Mutations in a minibinder against a Paenibacillus DUF1934 domain-containing protein

The target is a DUF1934 domain-containing protein from Paenibacillus.

Target sequence: MTDKRTVELHIVSETGGERIERRVKADLYDKAGDVYLRYNEEESQLGRTVTTVKIGDKQLRIIRHGDTRSEQTFIPSQRLRGYYETAQGAMELYTETKQLRIKLQEQPASVTWRYDLYVSGDYAGRYKLTMTMFDV

Starting binder sequence: NNDKVKDYLKKKKKKLKSKLKKAKDKISSEDIKYIERIIKAIEDYLKNGKSPGENPEQLLIIVEIALRFAEEQAQ

Structure prediction before any mutation:
């Protein structure tokens, strides 16, 4: 019994009038009734980070581990505390989720969410993300 | 379309360069390299849209961490 498989994850992000598209290989697995996606972020000036996306019942959680560490939780109509941490400091985040749509029973499966970001109390933009999972 | 993210980052890059100049004699070479790496990350985003992760969210957060760090060191 293995719940793990590889998918091609299409990620579309929209913010500030910009649209960014990325494709990554991700591991998709089930654990305790939740769906997890795990992928390596492309190495950057910030180092190497592994991202885990937990898709639960009407909630989404994004966890980063590596040269940076962060956690953000998205639940519709809630403003939730998160964090972003580096060796040089940490920052308190708040995410106010406006929409979360989870379509795991469709082909391809997808998740879409919209939120406002606050960094140390200051508004830092509105974001829309869609992750679509394609079998490889 | 209005690109407020790029305008925000241009302002923060200028501020970060200024803070680094004032703090250079007060911080380690490792910390100087860190701040220069963040400035480079901003430049990469402005030039070709490259950012860590899925969008510039992480870059915005880390720029604020770097600014706070540089301000504390300049005192």
């Amino acid at each position: 019994m293995t719940d793990k498989r590889t998918v091609e994850l299409h990620i579309v992000s929209e913010t500030g009038g910009e649209r960014i598209e990325r494709r990554v290989k991700a591991d998709l697995y089930d654990k305790a009734g939740d769906v997890y996606l795990r992928y390596n972020e492309e190495e950057s000036q910030l180092g190497r980070t592994v991202t885990t996306v937990k898709i639960g019942d009407k909630q989404l959680r994004i966890i980063r581990h590596g040269d940076t560490r962060s956690e953000q939780t998205f639940i519709p109509s809630q403003r939730l505390r998160g964090y972003y941490e580096t060796a040089q400091g940490a920052m308190e985040l708040y995410t106010e989720t406006k929409q979360l749509r989870i379509k795991l029973q469709e082909q391809p499966a997808s998740v879409t969410w919209r939120y406002d970001l606050y960094v140390s109390g200051d508004y830092a933009g509105r974001y829309k993300l869609t992750m679509t999972m394609f079998d490889v | 379309n209005n690109d407020k993210v790029k305008d925000y980052l241009k302002k923060k890059k200028k501020k970060l360069k200024s803070k680094l100049k004032k703090a250079k004699d007060k911080i380690s070479s490792e910390d100087i390299k860190y701040i220069e790496r963040i400035i480079k990350a901003i430049e990469d985003y402005l030039k070709n849209g490259k950012s860590p992760g899925e969008n510039p969210e992480q870059l915005l957060i880390i720029v604020e961490i770097a600014l706070r760090f540089a301000e504390e060191q300049a005192q």

All structures and effects described here come from computational prediction rather than measurement, and real binding may differ.

Step 1 mutates binder N to A at position 2, E to D at position 54 and F to M at position 69, with little predicted change from the starting design, which remains the current lead. The shorter D54, in a binder loop, keeps the hydrogen bond to target Y39 and the like charge near target E41, but gives up the salt bridge to target R64. M69 meets target Q88 as the phenylalanine does, and position 2 stays peripheral.

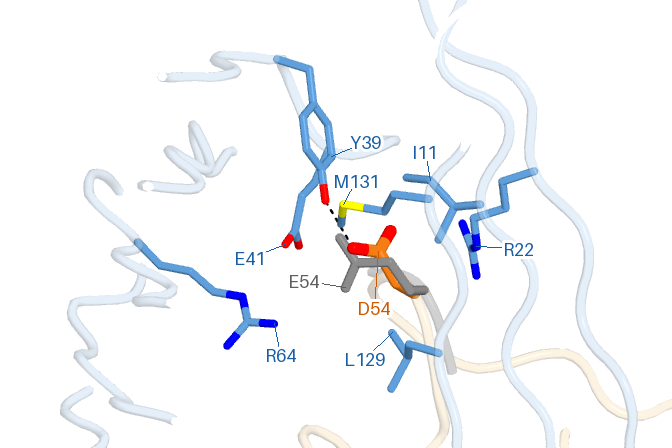
E to D at position 54 near target Y39, E41 and R64, with the old side chain gray, the new one orange and target residues blue. In every panel, a dashed line is a polar contact in that particular model; the text goes by what most predictions agree on, which may be fewer bonds.

In step 2, it seems that Q to S at position 58 is unfavorable to predicted binding. This residue of the binder's third helix still hydrogen-bonds to target Y84 but no longer reaches target R64. Serine may be too small to fill the site, and Q58 stays.

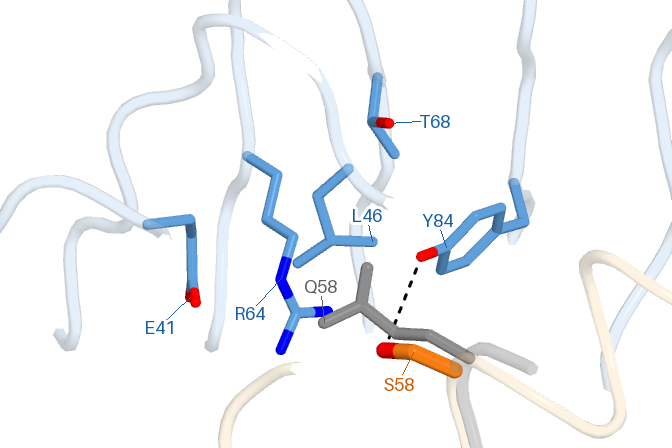
Q to S at position 58, with target R64, T68 and Y84.

In step 3, D to Q at position 44, E to N at position 57 and Q to F at position 58 push predicted binding sharply downward. Binder N57 loses the hydrogen bond to target Q72, while F58 lies against target Y84 but cannot hydrogen-bond to it. Position 44 hardly engages the target, so the lost polar contacts are the likelier cause. All three mutations are dropped.

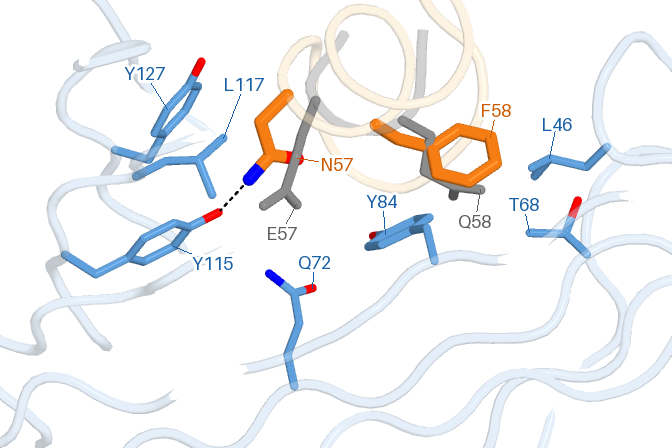
E to N at position 57 and Q to F at position 58, with target Q72, Y84 and Y115.

Following A to K at position 41 in step 4, the binder is expected to bind more weakly. The alanine, in the second helix, rests against target Q45, whereas lysine only grazes target S44, and the binder's nearby loop loses contacts too. A long, charged side chain probably fits this close approach poorly, and it is not kept.

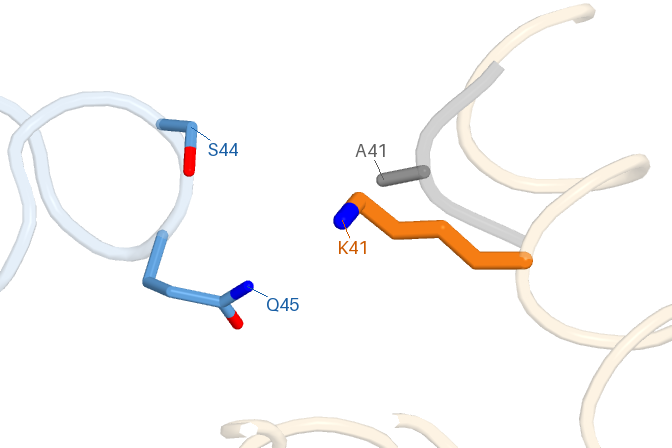
A to K at position 41, with target S44 and Q45.

Step 5 brings A to V at position 41, P to I at position 56 and E to L at position 64: a predicted improvement, and the new current lead. Proline touches target T15, whereas I56 extends across target T15, E18, R19 and I20, and its backbone hydrogen-bonds to target S13. Binder V41 retains target Q45, and L64 offers target V119 a nonpolar partner in place of an acid. Better hydrophobic packing is a plausible explanation, although no mutation can be credited alone.

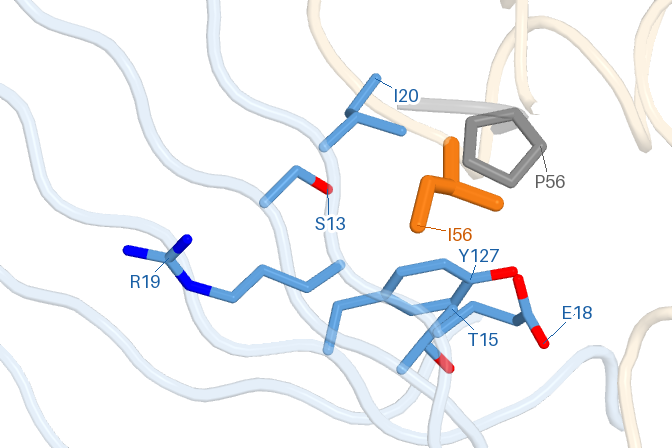
P to I at position 56, with target S13, T15, E18, R19 and I20.

In step 6, E to L at position 54 appears favorable to predicted binding and is carried forward. The glutamate hydrogen-bonds to target Y39 and pairs with target R64, but sits near the like charge of target E41. Leucine abandons these contacts for target S44, while binder Y34 gains target T86 and A87 and binder D31 forms a backbone hydrogen bond with target Q88. Relief of repulsion and closer seating of the second helix may outweigh the lost salt bridge.

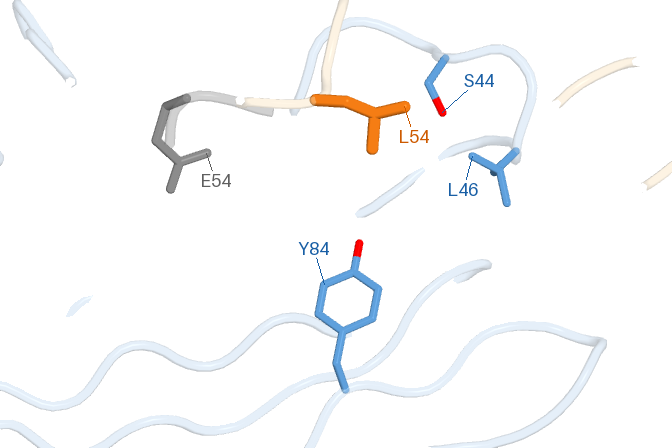
E to L at position 54, with target S44, L46 and Y84 and the old binder laid onto the new pose.

In step 7, Y to F at position 34, I to T at position 35 and F to L at position 69 together lower predicted binding and are set aside. Without the hydroxyl, binder F34 keeps target L46 and Q88 but loses T86 and A87. Binder T35 makes no lasting contact, and L69 still meets target Q88. The second helix also loosens around target Q45, which may contribute.

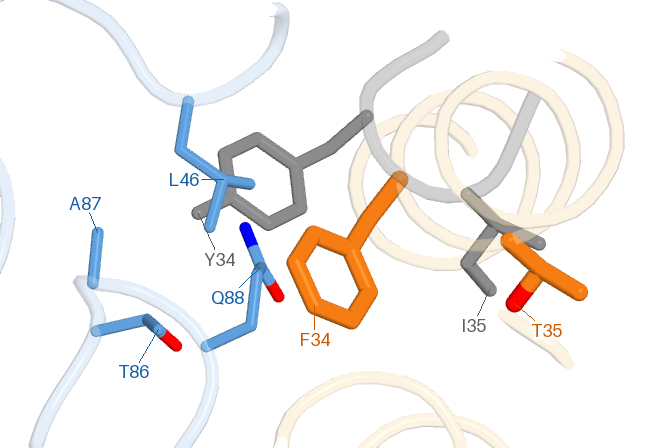
Y to F at position 34 and I to T at position 35, with target L46, T86, A87 and Q88.

Following R to M at position 37 in step 8, modelled binding is weaker, so the arginine stays. Methionine lies against target Q45 and L46 but cannot replace the arginine's hydrogen bond to the Q45 backbone. Binder K40 and V41 also lose Q45, suggesting that this bond holds the second helix against the target loop.

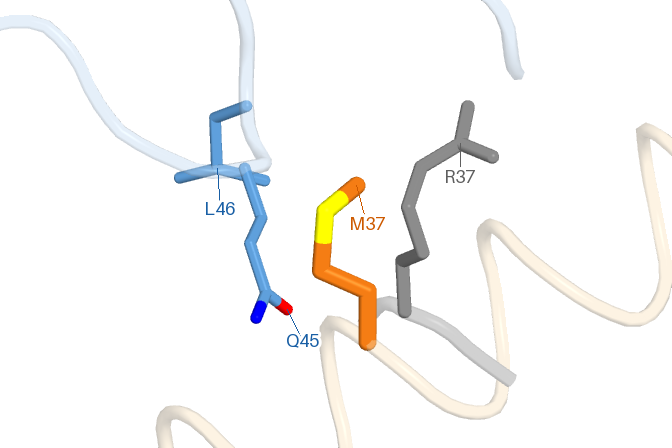
R to M at position 37, with target Q45 and L46.

Step 9 combines Y to F at position 45, L to S at position 54 and I to Y at position 65: a predicted regression, leaving the current lead in place. Binder F45 loses the hydrogen bond to target E18, and S54 trades target S44 for hydrogen bonds to target Y39 and E41. Binder Y65 bonds to the backbone of target Q88 but loses target Y84. The new hydrogen bonds apparently do not offset the losses, though the responsible mutation is unclear.

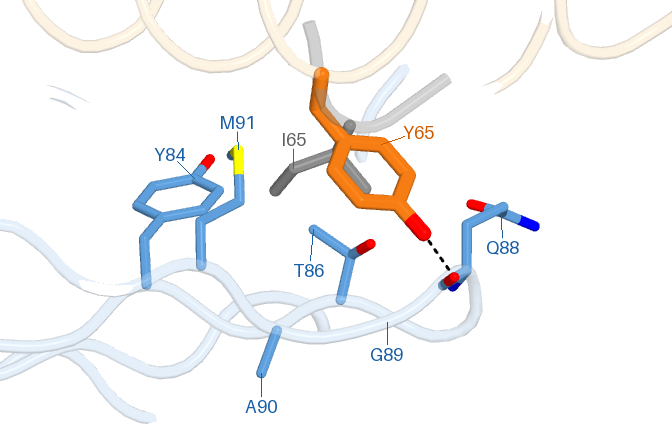
I to Y at position 65, with target Y84, Q88, G89 and M91.

In step 10, D to S at position 3, D to S at position 44 and I to V at position 62 seem largely inconsequential for predicted binding and are not retained. Binder V62 reaches the same target residues as isoleucine, L46, Y84 and T86, so a slightly smaller branched side chain appears tolerable. Binder S3 adds a hydrogen bond to target E18, while position 44 remains unengaged.

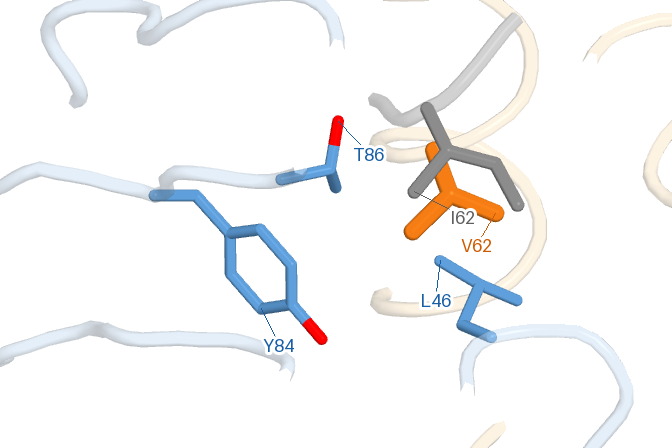
I to V at position 62, with target L46, Y84 and T86.

In step 11, D to S at position 3, P to G at position 52 and Q to R at position 58 leave predicted binding about level, and the current lead stands. Binder R58 keeps the hydrogen bond to target Y84 and forms salt bridges with target E41 and E43, but approaches the positive target R64. Binder S3 again bonds to target E18, while G52 loosens contact with target E42. These gains and costs may cancel.

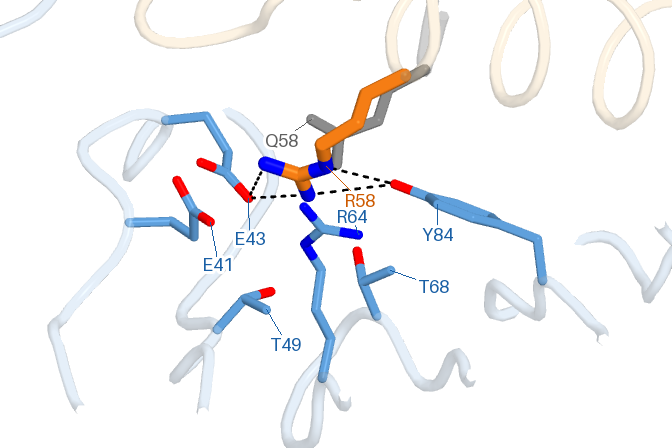
Q to R at position 58, with target E41, E43, R64 and Y84.

Following I to F at position 38, I to V at position 62 and F to L at position 69 in step 12, the binder is expected to bind far more weakly. Binder F38 presses on target L46, V62 loses target Y84 and T86, and L69 slips away from target Q88. Since V62 is tolerated in step 10, suspicion falls on the bulkier F38, the smaller L69 or the combination. None is kept.

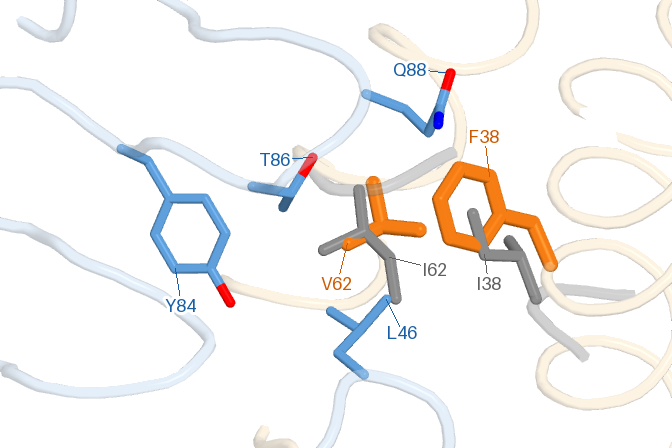
I to V at position 62 and I to F at position 38, with target L46, Y84, T86 and Q88.

Step 13 introduces K to E at position 4, Q to F at position 58 and R to E at position 68: a large predicted regression, also discarded. Binder F58 again forfeits the hydrogen bond to target Y84. Binder E68 loses the arginine's packing against target M91 and its bond to the backbone of target A90, which a carboxylate cannot donate. Position 4 is peripheral, so either or both of the other mutations probably account for the drop.

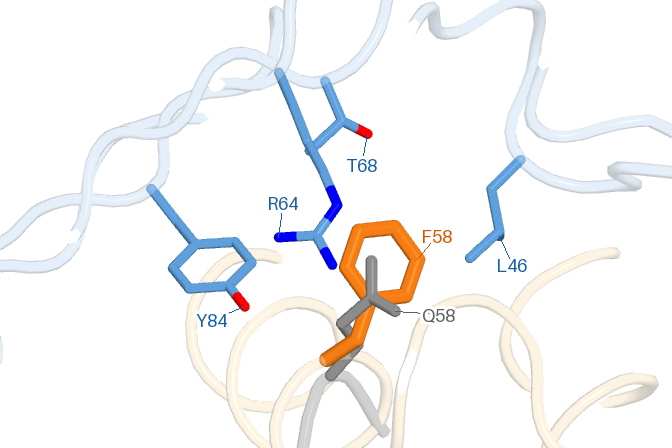
Q to F at position 58, with target R64, T68 and Y84.

In step 14, P to L at position 52, E to N at position 57 and F to L at position 69 appear strongly unfavorable to predicted binding and are dropped. The complex cannot be modelled reliably, so the new contacts are unknown. In the current lead, binder E57 hydrogen-bonds to target Q72 and Y115 and lies against target L117 and Y127. Its replacement also features in step 3, which suggests that it matters without proving so.

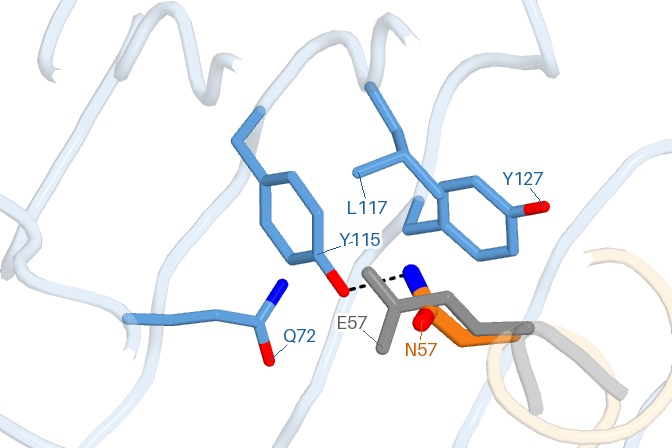
E to N at position 57, with target Q72, Y115, L117 and Y127.

In step 15, Q to D at position 58 moves predicted binding very little and is not adopted. Aspartate preserves the hydrogen bond to target Y84 and adds a salt bridge to target R64, while binder Y34 loses target T86 and A87. The site seems to accept either charge, given a polar side chain larger than serine.

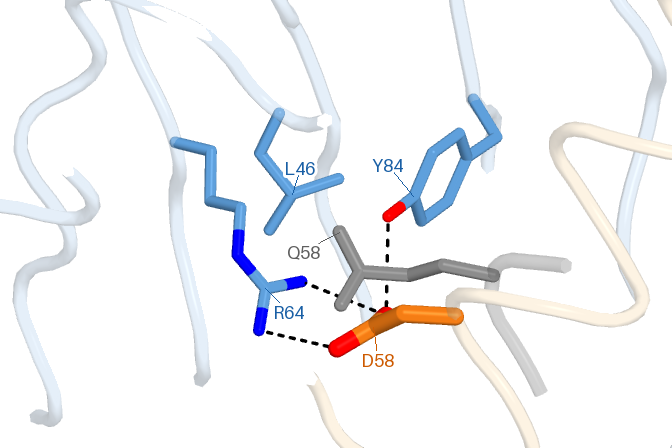
Q to D at position 58, with target L46, R64 and Y84.

Following I to V at position 35 in step 16, the binder is expected to bind about as strongly as before. Both side chains merely brush target Q88, so the missing methyl group probably matters little. The isoleucine stays.

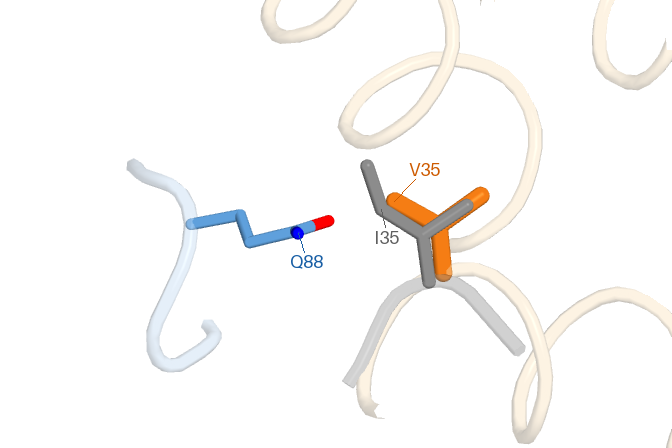
I to V at position 35, with target Q88.

Step 17 makes E to S at position 30: essentially no predicted change from the current lead, which is retained. Neither residue at this second-helix position makes lasting contact with the target, consistent with its charge being dispensable.

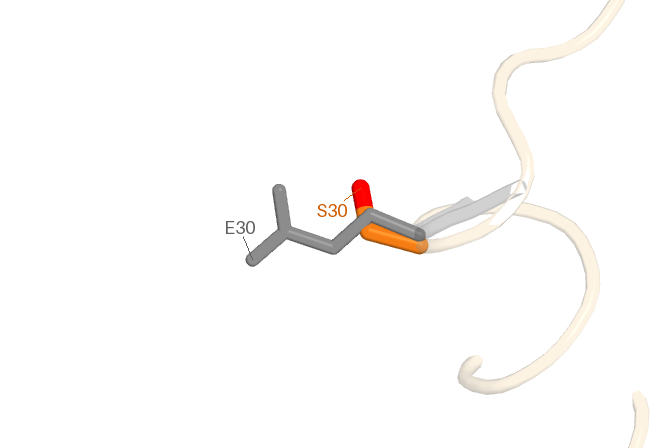
E to S at position 30, with no target residue close enough to be drawn.

In step 18, D to Y at position 31, Y to N at position 34 and F to L at position 69 seem unfavorable to predicted binding and are left out. Binder Y31 loses the backbone hydrogen bond with target Q88, and L69 hardly reaches that residue. Binder N34 bonds to target Q88 but gives up target L46, T86 and A87, and a small amide may be a poor substitute for the ring's broad coverage.

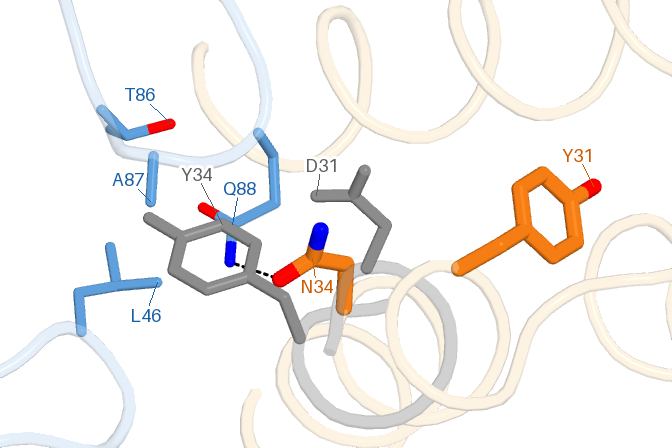
Y to N at position 34 and D to Y at position 31, with target L46, T86, A87 and Q88.

In step 19, D to M at position 3 leaves predicted binding much where it was and is not carried forward. Neither side chain engages the target steadily, so the added hydrophobic surface apparently finds no partner.

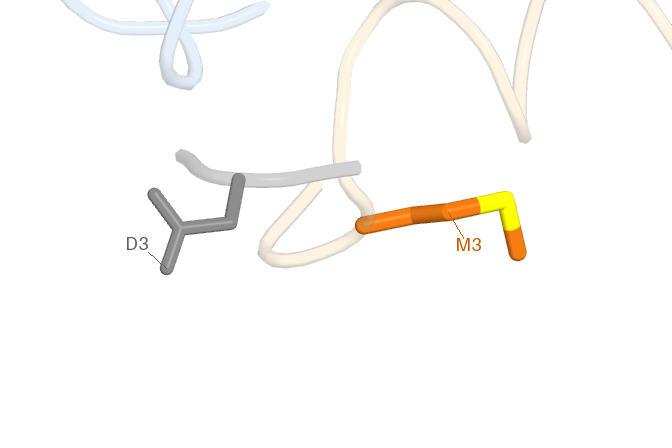
D to M at position 3, with the old binder laid onto the new pose and no target residue close enough to be drawn.

The best design overall is that of step 6, carrying A to V at position 41, E to L at position 54, P to I at position 56 and E to L at position 64. Its interface is modelled with confidence, and it is predicted to bind far better than the starting design.

Final binder sequence: NNDKVKDYLKKKKKKLKSKLKKAKDKISSEDIKYIERIIKVIEDYLKNGKSPGLNIEQLLIIVLIALRFAEEQAQ

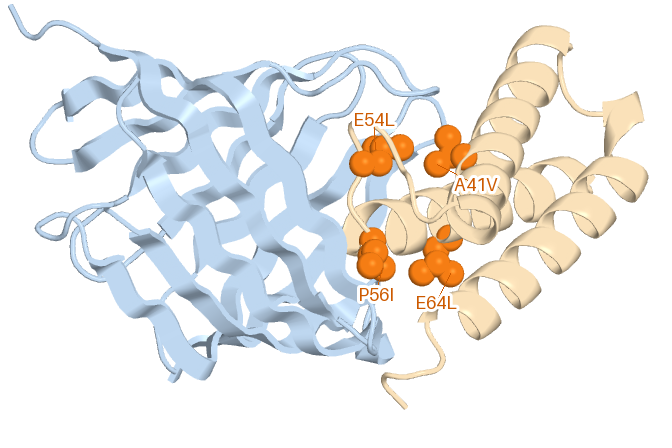
The final complex, with the target pale blue, the binder pale orange and side chains that differ from the start as orange spheres.

The predictions favor a third helix that lays nonpolar side chains on the target's strands: I56 against target T15, E18 and I20, and I61, I62, L64 and I65 across target Y84, M91, L93 and V119. Among these they favor binder E57 bonded to target Q72 and Y115, a polar residue larger than serine at position 58 for target Y84, and R68 for the target A90 backbone. On the second helix, they favor tyrosine at position 34 beside target T86 to Q88, and arginine at 37 and a compact residue at 41 against target Q45. At loop position 54, near target E41, leucine is preferred to an acid.

The clearest mutations to avoid are serine at binder position 58, lysine at 41 and methionine at 37, each predicted to weaken binding on its own. Asparagine at 57, phenylalanine at 38 or 58, glutamate at 68 and leucine at 69 are suspect, but only from combined mutations. Positions 3 and 30 appear permissive, and added hydrogen bonds or salt bridges do not by themselves assure better predicted binding.